Q: How can a nanobody grip a site made largely of loops and a short strand, where greasy side chains lie among polar groups and exposed backbone? The target is a bacterial ester cyclase.

Target sequence: MAGTLEIKELARKLYEDFWTEHDDAVADEIIAADFVDHHVPPEYPPGPEGLRRWAANTRGGFPDFKIKIHRIIAEAEWLACHIEFGGTHTGDFNGIAPTGQYAGAQAISIFRVSEGQFIESWEFADVPGFLEPLGMVLSPVDG

Starting nanobody: EVQLVESGGGLVQAGGSLRLSCVASGIDIRYHLMAWYRQPPGNERDWVATITGGLGIVADSVKGRFTVSRDNAKNTLYLQMNSLEPEDTATYYCWDKKNDIWGQGTLVTVSS

Modelled complex:
Amino acid sequence: MAGTLEIKELARKLYEDFWTEHDDAVADEIIAADFVDHHVPPEYPPGPEGLRRWAANTRGGFPDFKIKIHRIIAEAEWLACHIEFGGTHTGDFNGIAPTGQYAGAQAISIFRVSEGQFIESWEFADVPGFLEPLGMVLSPVDG
Amino acid sequence: EVQLVESGGGLVQAGGSLRLSCVASGIDIRYHLMAWYRQPPGNERDWVATITGGLGIVADSVKGRFTVSRDNAKNTLYLQMNSLEPEDTATYYCWDKKNDIWGQGTLVTVSS
């Protein structure tokens, strides 16, 4: 349980301190230099800098963006986090003008941890639910 | 030099189809977030569609009628427009988010 509590605290630092409270320096503490976020487009660098850039892009469109933790499950070097995220679309987001609408979704994020830091992550989110309030729908991609 | 060049616009009757192309040069658009916008005459530029990775997203107003795609070998972004309506009349632009560049636009006119 002690190691499990330490690993679960990394999730709190990520979602509460870094994402919700905008403590960007926390990324250097909890994110390994070679951290790979498989959910994020490959042009983002690995490690803490990639996370900070991804967060800055998100907050550009959703300045009030927050992440709420529903559940954390830990086993050995693995974390699974059931989260809910969202914000109000009041800034330009990837070239899309502000809609003024709240958008949110639930997700499951899986992490691998080594030596007290996140080294790898995956995320599976309700993308359609996030897009719908913004007037957006998924479209088939040909090819 | 980095360029996006749109083509494929023209005059079409309502109910018709067009396919717009956006050829990129000087950059490799593989995996870029790319988008289509349109500017109706005398109006502001409106978002139409986005492609990022293998994910296509369109405005609700063109749902079921427009699709976005990318051919990485040709470094080209496409917009397939079906069941065109007079309200779709606009100059269509492509945009690459990473480099923040726009094409010159291609005019689509839909007659009733």
């Amino acid at each position: 349980m002690a190691g499990t509590l330490e690993i679960k605290e990394l999730a709190r630092k990520l979602y509460e301190d870094f994402w919700t409270e905008h403590d960007d320096a926390v990324a250097d503490e909890i994110i390994a230099a070679d951290f790979v976020d498989h959910h994020v487009p490959p042009e983002y660098p690995p490690g803490p800098e990639g996370l900070r850039r991804w967060a800055a892009n998100t907050r550009g469109g959703f300045p009030d963006f927050k992440i709420k933790i529903h559940r954390i499950i830990a086993e050995a070097e693995w974390l699974a986090c059931h989260i809910e995220f969202g914000g109000t679309h009041t800034g330009d987001f990837n070239g899309i003008a502000p809609t003024g609408q709240y958008a949110g979704a639930q997700a499951i994020s899986i992490f691998r941890v080594s030596e007290g830091q996140f080294i790898e992550s995956w995320e599976f989110a309700d993308v359609p639910g996030f897009l719908e309030p913004l007037g957006m729908v998924l479209s088939p991609v040909d090819g | 030099e980095v360029q996006l060049v749109e083509s494929g616009g023209g005059l079409v009757q309502a109910g018709g189809s067009l396919r717009l192309s956006c050829v990129a040069s000087g950059i490799d658009i593989r995996y870029h977030l790319m988008a289509w916008y349109r500017q109706p005459p005398g109006n502001e530029r409106d978002w139409v569609a986005t492609i990022t990775g293998g994910l296509g997203i369109v405005a609700d107003s063109v749902k079921g009628r427009f699709t976005v795609s990318r051919d990485n070998a040709k470094n080209t972004l496409y917009l397939q427009m079906n069941s065109l309506e007079p309200e779709d009349t606009a100059t269509y632009y492509c945009w690459d988010k990473k480099n923040d560049i726009w094409g010159q636009g291609t005019l689509v006119t839909v007659s009733s």

A: It has to cover the greasy patches while giving buried polar groups hydrogen-bond partners. All structures and outcomes here are computed, not measured. Numbering runs sequentially along each chain, without an antibody scheme. Each candidate is compared with the working design, the best so far, and every replacement is in the binder.

Q: What is the net effect of Ile57→Pro in CDR2?

A: A large predicted loss in binding. Ile57 rests against the target's Leu131 and Met136, and with proline no reliable pose emerges. Proline probably covers this greasy patch poorly and distorts a stretch that pairs with the target's backbone.

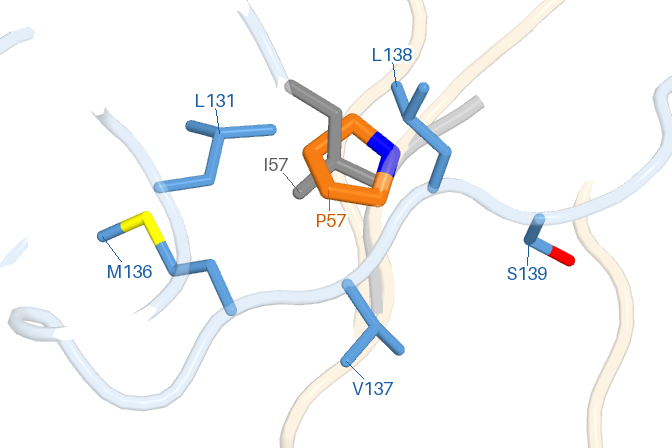
Ile57→Pro on the earlier pose near target Leu131 and Met136, with the old side chain gray, the new one orange and target residues blue. These views use one predicted model apiece and draw its polar contacts as dashes; a bond that most other predictions lack is treated as absent in the text.

Q: Are Leu33→Met in CDR1 and Gly56→Leu and Val58→Ile in CDR2 favourable together?

A: Strongly unfavourable, by prediction. Leu33 touches the target's Asn94, while Gly56 and Val58 form backbone hydrogen bonds with its Ser139 and Val137. The candidate has no dependable placement. Crowding at 56 is plausible, but the three effects cannot be separated.

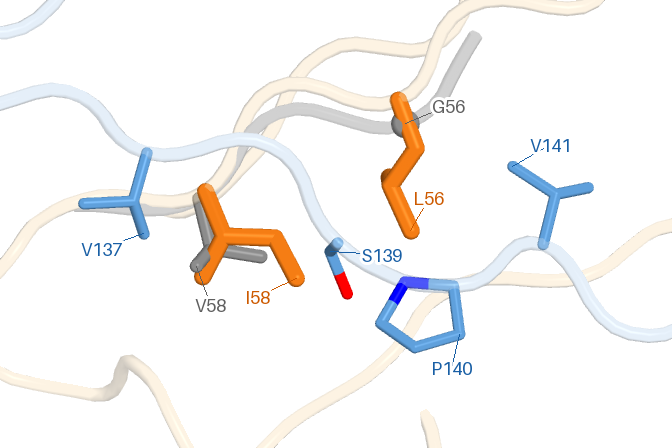
Gly56→Leu and Val58→Ile on the earlier pose, beside target Val137 and Ser139.

Q: Does Leu55→Arg in CDR2 improve affinity?

A: No, predicted affinity is much poorer. Leu55 lies against the target's Leu138, and the arginine candidate finds no convincing pose. A charged group is probably a poor partner for that hydrocarbon.

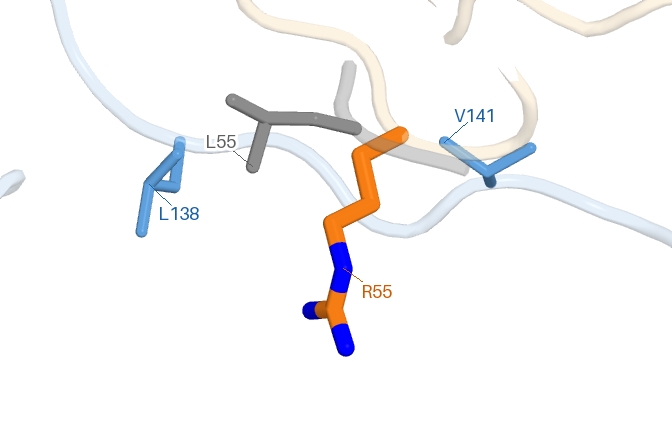
Leu55→Arg on the earlier pose, near target Leu138 and Val141.

Q: What does Gly56→Ala alone do to binding?

A: It gives a predicted loss, and the pose becomes uncertain. Alanine could in principle keep the backbone bond to the target's Ser139, so the position may need glycine's small size or unusual backbone angles.

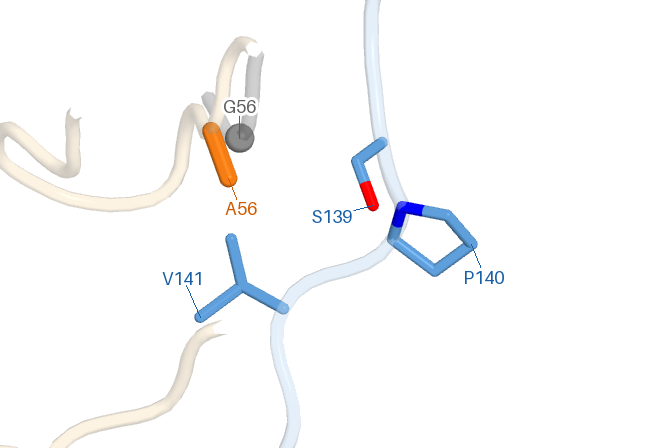
Gly56→Ala beside target Ser139, Pro140 and Val141.

Q: Is Lys97→Arg in CDR3 favourable or unfavourable?

A: Very unfavourable in the model. Lys97 hydrogen-bonds to the target's Asn57 and leans on its Asn94. Arginine keeps the charge but yields no trustworthy pose, suggesting that the size and geometry of lysine's tip matter.

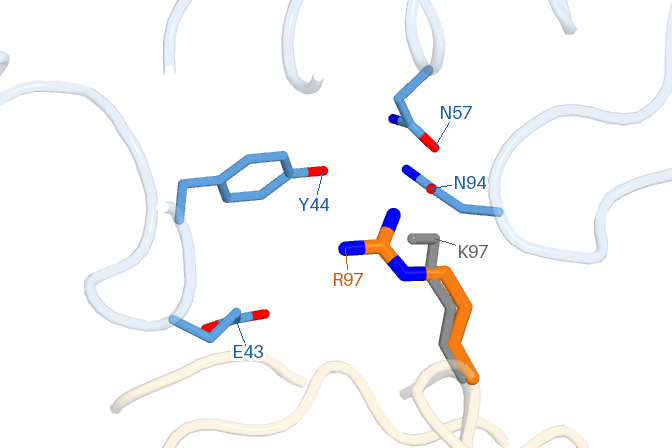
Lys97→Arg on the earlier pose, near target Asn57 and Asn94.

Q: Do Ile29→Val in CDR1 and Gly54→Asp and Val58→Ile in CDR2 give better affinity?

A: Yes, much better predicted affinity, and this becomes the working design. Ile58 keeps the backbone bond to the target's Val137 and the contact with its Ser139, and now also packs against Val137. Position 29 makes no lasting contact, and 54 only grazes the target's Val141, before and after. The extra packing is a likely contributor, though it is not isolated.

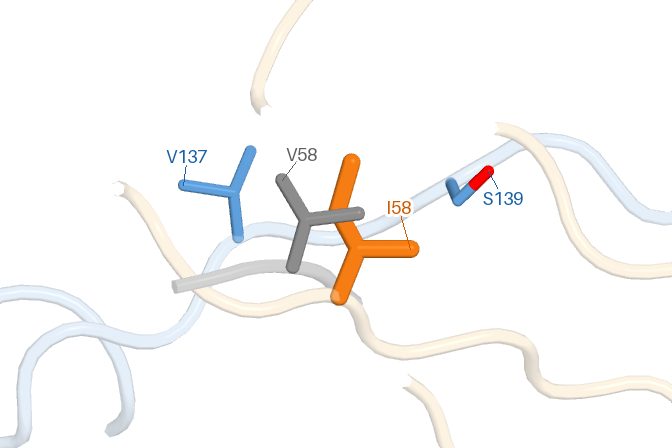
Val58→Ile beside target Val137 and Ser139.

Q: What is the net effect of Tyr31→Phe in CDR1, Ile58→Val and Lys98→Arg in CDR3?

A: A large computed loss. Phe31 still meets the target's Pro42, and neither residue at 98 holds a contact. Valine keeps its backbone bond but gives up packing on the target's Val137, and binder Leu33 loses a backbone hydrogen bond to the target's Glu43. Either loss could contribute.

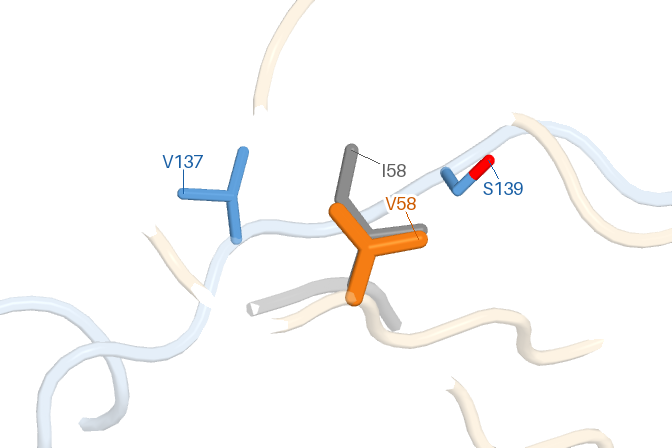
Ile58→Val beside target Val137 and Ser139.

Q: Are Tyr31→Met, Leu55→Gln and Ile58→Tyr favourable?

A: They are predicted to be strongly unfavourable, with no settled pose. The original residues meet the target's Pro42, Leu138 and Val137, respectively. Losing a ring, adding polarity and adding bulk could each disturb those nonpolar contacts.

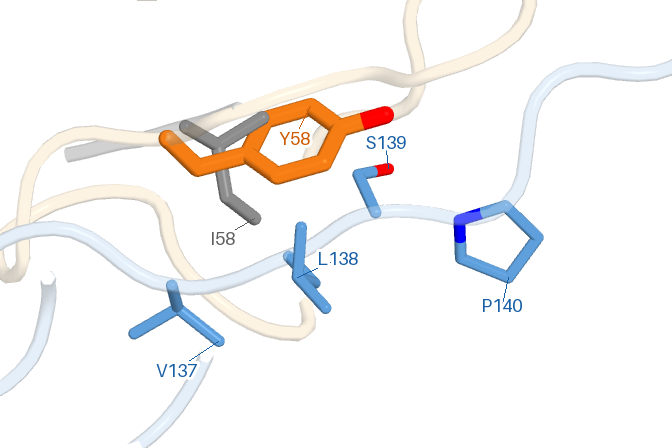
Ile58→Tyr on the earlier pose, along target Val137 to Pro140.

Q: Do Asp28→Asn in CDR1 and Thr52→Ser in CDR2 improve affinity?

A: No, modelled affinity is poorer. Position 28 has no stable contact either way. Thr52 packs against the target's Pro41 and hydrogen-bonds to its Glu43, whereas serine merely brushes both. Threonine's methyl may supply packing and hold the hydroxyl in place.

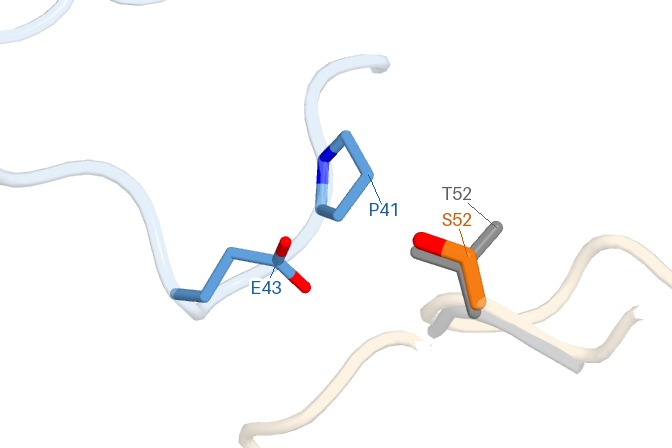
Thr52→Ser near target Pro41 and Glu43.

Q: How does binding change with Arg30→Tyr in CDR1 and Asp54→Gly?

A: There is a predicted gain, and both carry forward. Arg30 hardly reaches the target's Pro42, but tyrosine packs against it, and aromatic rings generally sit well on proline. Position 54 still only skims the target's Val141. The ring is an appealing explanation, although removing the charge at 54 may also help.

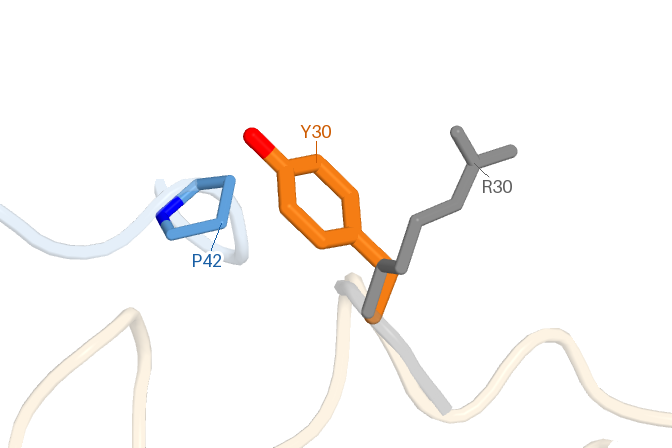
Arg30→Tyr beside target Pro42.

Q: Are Leu33→Arg and Lys97→Ile favourable or unfavourable?

A: Heavily unfavourable, as computed, and the pose is unreliable. In the working design, both residues touch the target's Asn94, Leu33 has a backbone bond to its Glu43, and Lys97 hydrogen-bonds to its Asn57 and Asn94. Isoleucine's side chain cannot make those bonds, and arginine may crowd the spot.

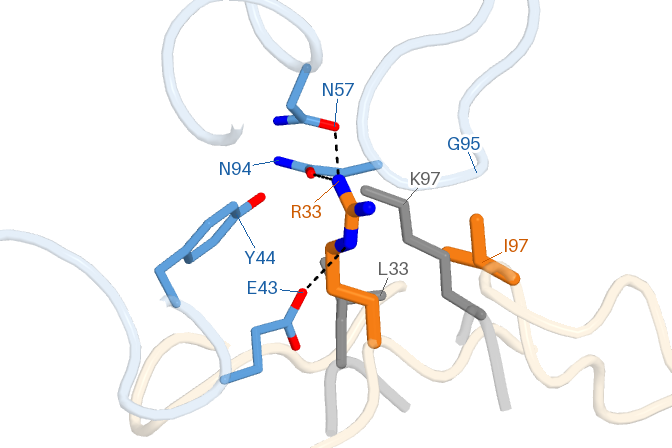
Leu33→Arg and Lys97→Ile near target Glu43, Asn57 and Asn94.

Q: Do Gly54→Asp, Leu55→Glu and Ile58→Tyr give better affinity?

A: No, far poorer predicted affinity, without a credible pose. Aspartate at 54 appears in an earlier working design, so suspicion falls more on the charge beside the target's Leu138 and the bulky ring beside its Val137.

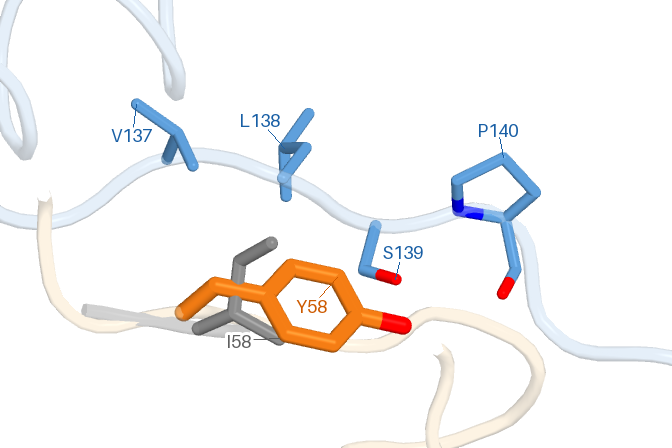
Ile58→Tyr on the earlier pose, near target Val137, Leu138 and Ser139.

Q: What is the net effect of Tyr31→Phe with Gly53→Asp and Ile57→Arg in CDR2?

A: A large modelled loss, with no clear placement. Tyr31 rests on the target's Pro42, and Gly53 just skirts its Pro41 and Pro42. Arginine would bring charge to the Leu131 and Met136 patch that Ile57 covers, a plausible but unproven cause.

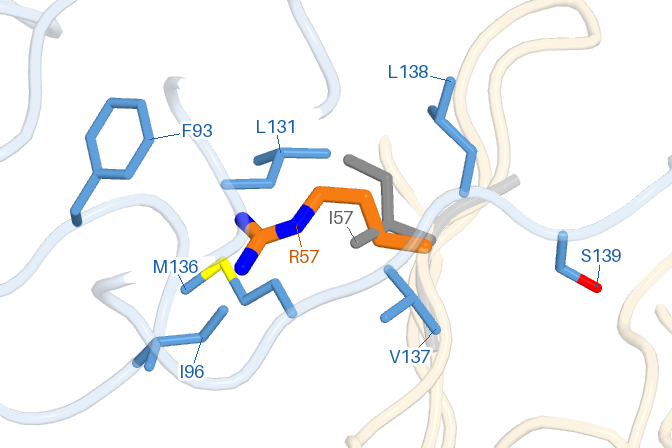
Ile57→Arg on the earlier pose, near target Ile96, Leu131 and Met136.

Q: Is Val29→Ile favourable?

A: Favourable, by prediction, and it joins the working design. Neither residue keeps contact with the target. Elsewhere, binder Thr67 gains packing on the target's Pro140, while binder Ile51 loses its contact with Val141. The effect may come through loop shape, but the contacts do not explain it.

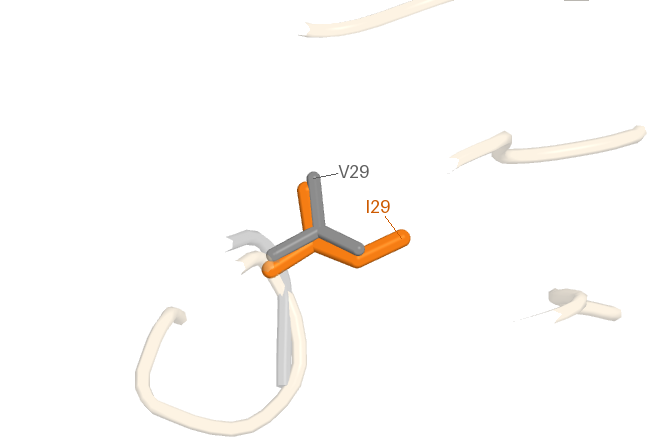
Val29→Ile, with no target residue close enough to draw.

Q: Do Leu33→His, Thr52→Trp and Trp95→Tyr in CDR3 improve affinity?

A: No, computed affinity is much poorer. His33 still touches the target's Asn94. Trp52 reaches the target's Pro41, Trp54 and Asn94 but gives up the hydrogen bond to Glu43, and Tyr95 loses tryptophan's hold on the target's Asn94 and Gly95. Binder Leu55, Thr67 and Val68 also lose their contacts along the target's Leu138 to Pro140, so the added bulk may shift the whole binder.

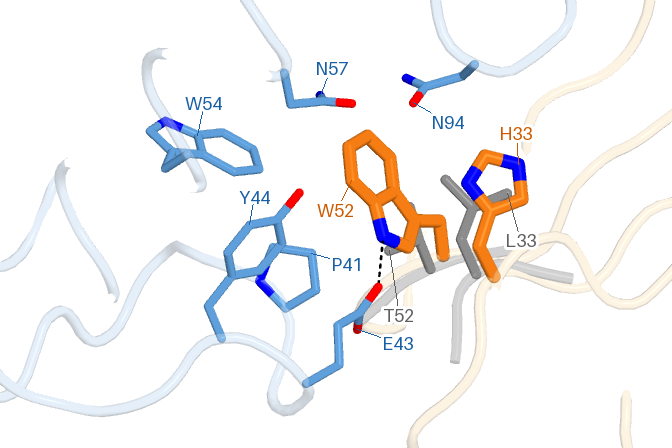
Thr52→Trp and Leu33→His near target Pro41, Glu43, Trp54 and Asn94.

Q: What do Tyr31→Asp, Thr52→Gly and Gly53→Lys do to binding?

A: They bring a large predicted loss and leave the pose unresolved. They remove a ring from the target's Pro42 and the hydroxyl that bonds to its Glu43, and add a long side chain where glycine barely meets that loop. Any of these could be responsible.

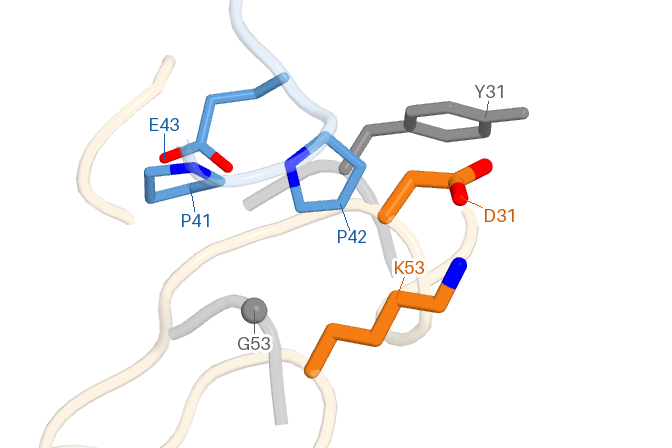
Gly53→Lys and Tyr31→Asp near target Pro41, Pro42 and Glu43.

Q: Is Ile58→Tyr favourable on its own?

A: It is strongly unfavourable in the prediction, with no reliable pose. Ile58 fits against the target's Val137 and Ser139 while bonding to the Val137 backbone, and a large ring probably disrupts that pairing. This replacement alone could account for the earlier losses that include it.

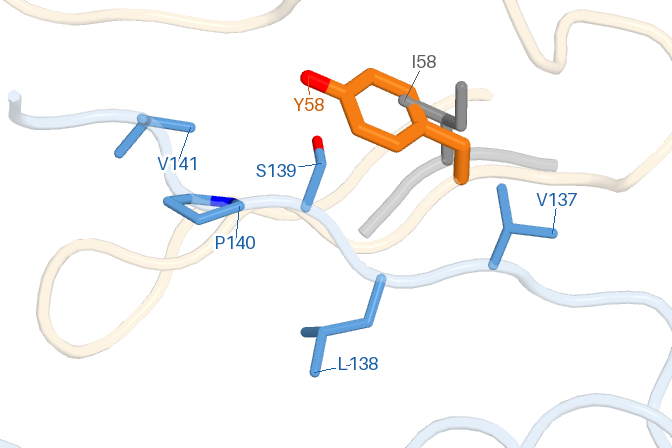
Ile58→Tyr on the earlier pose, along target Val137 to Val141.

Q: Which design comes out best?

A: The one that differs from the start by Arg30→Tyr and Val58→Ile, with positions 29 and 54 back at their original residues. It is predicted to bind far better than the start, with a confidently modelled interface.

Its sequence: EVQLVESGGGLVQAGGSLRLSCVASGIDIYYHLMAWYRQPPGNERDWVATITGGLGIIADSVKGRFTVSRDNAKNTLYLQMNSLEPEDTATYYCWDKKNDIWGQGTLVTVSS

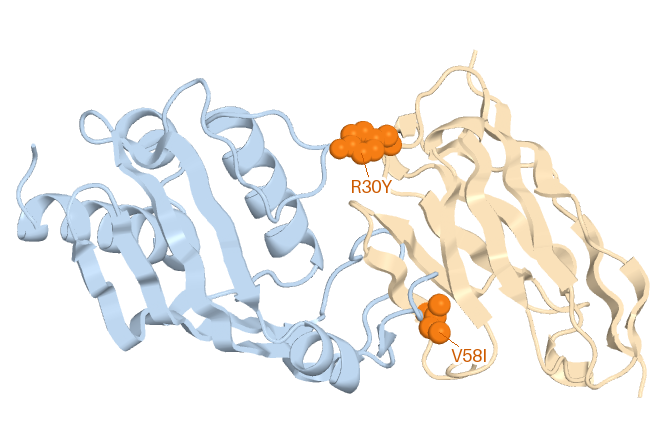
The whole final complex, with the target pale blue, the binder pale orange and the side chains that differ from the start as orange spheres.

Q: What does this target want from a binder?

A: The predictions favour backbone pairing with the target's Gly135 to Ser139, through binder Gly56, Ile58, Asp60 and Val68. Around it they favour glycine at 56 and medium aliphatic side chains: Leu55 on the target's Leu138, Ile57 on Leu131 and Met136, and Ile58 on Val137. Framework Trp47 adds cover over the target's Ile96 and Met136.

Elsewhere, the favoured design sets tyrosines at 30 and 31 against the target's Pro42 and bonds Thr52 to its Glu43. Binder Leu33, Tyr37 and Trp95 meet the target's Asn94 and Gly95, while Lys97 hydrogen-bonds to its Asn57 and Asn94. Isoleucine is preferred to valine at 29, despite making no steady contact.

The predictions argue against charge at 55, proline at 57, a side chain at 56 and tyrosine at 58. Even conservative replacements need care, as arginine at 97 shows.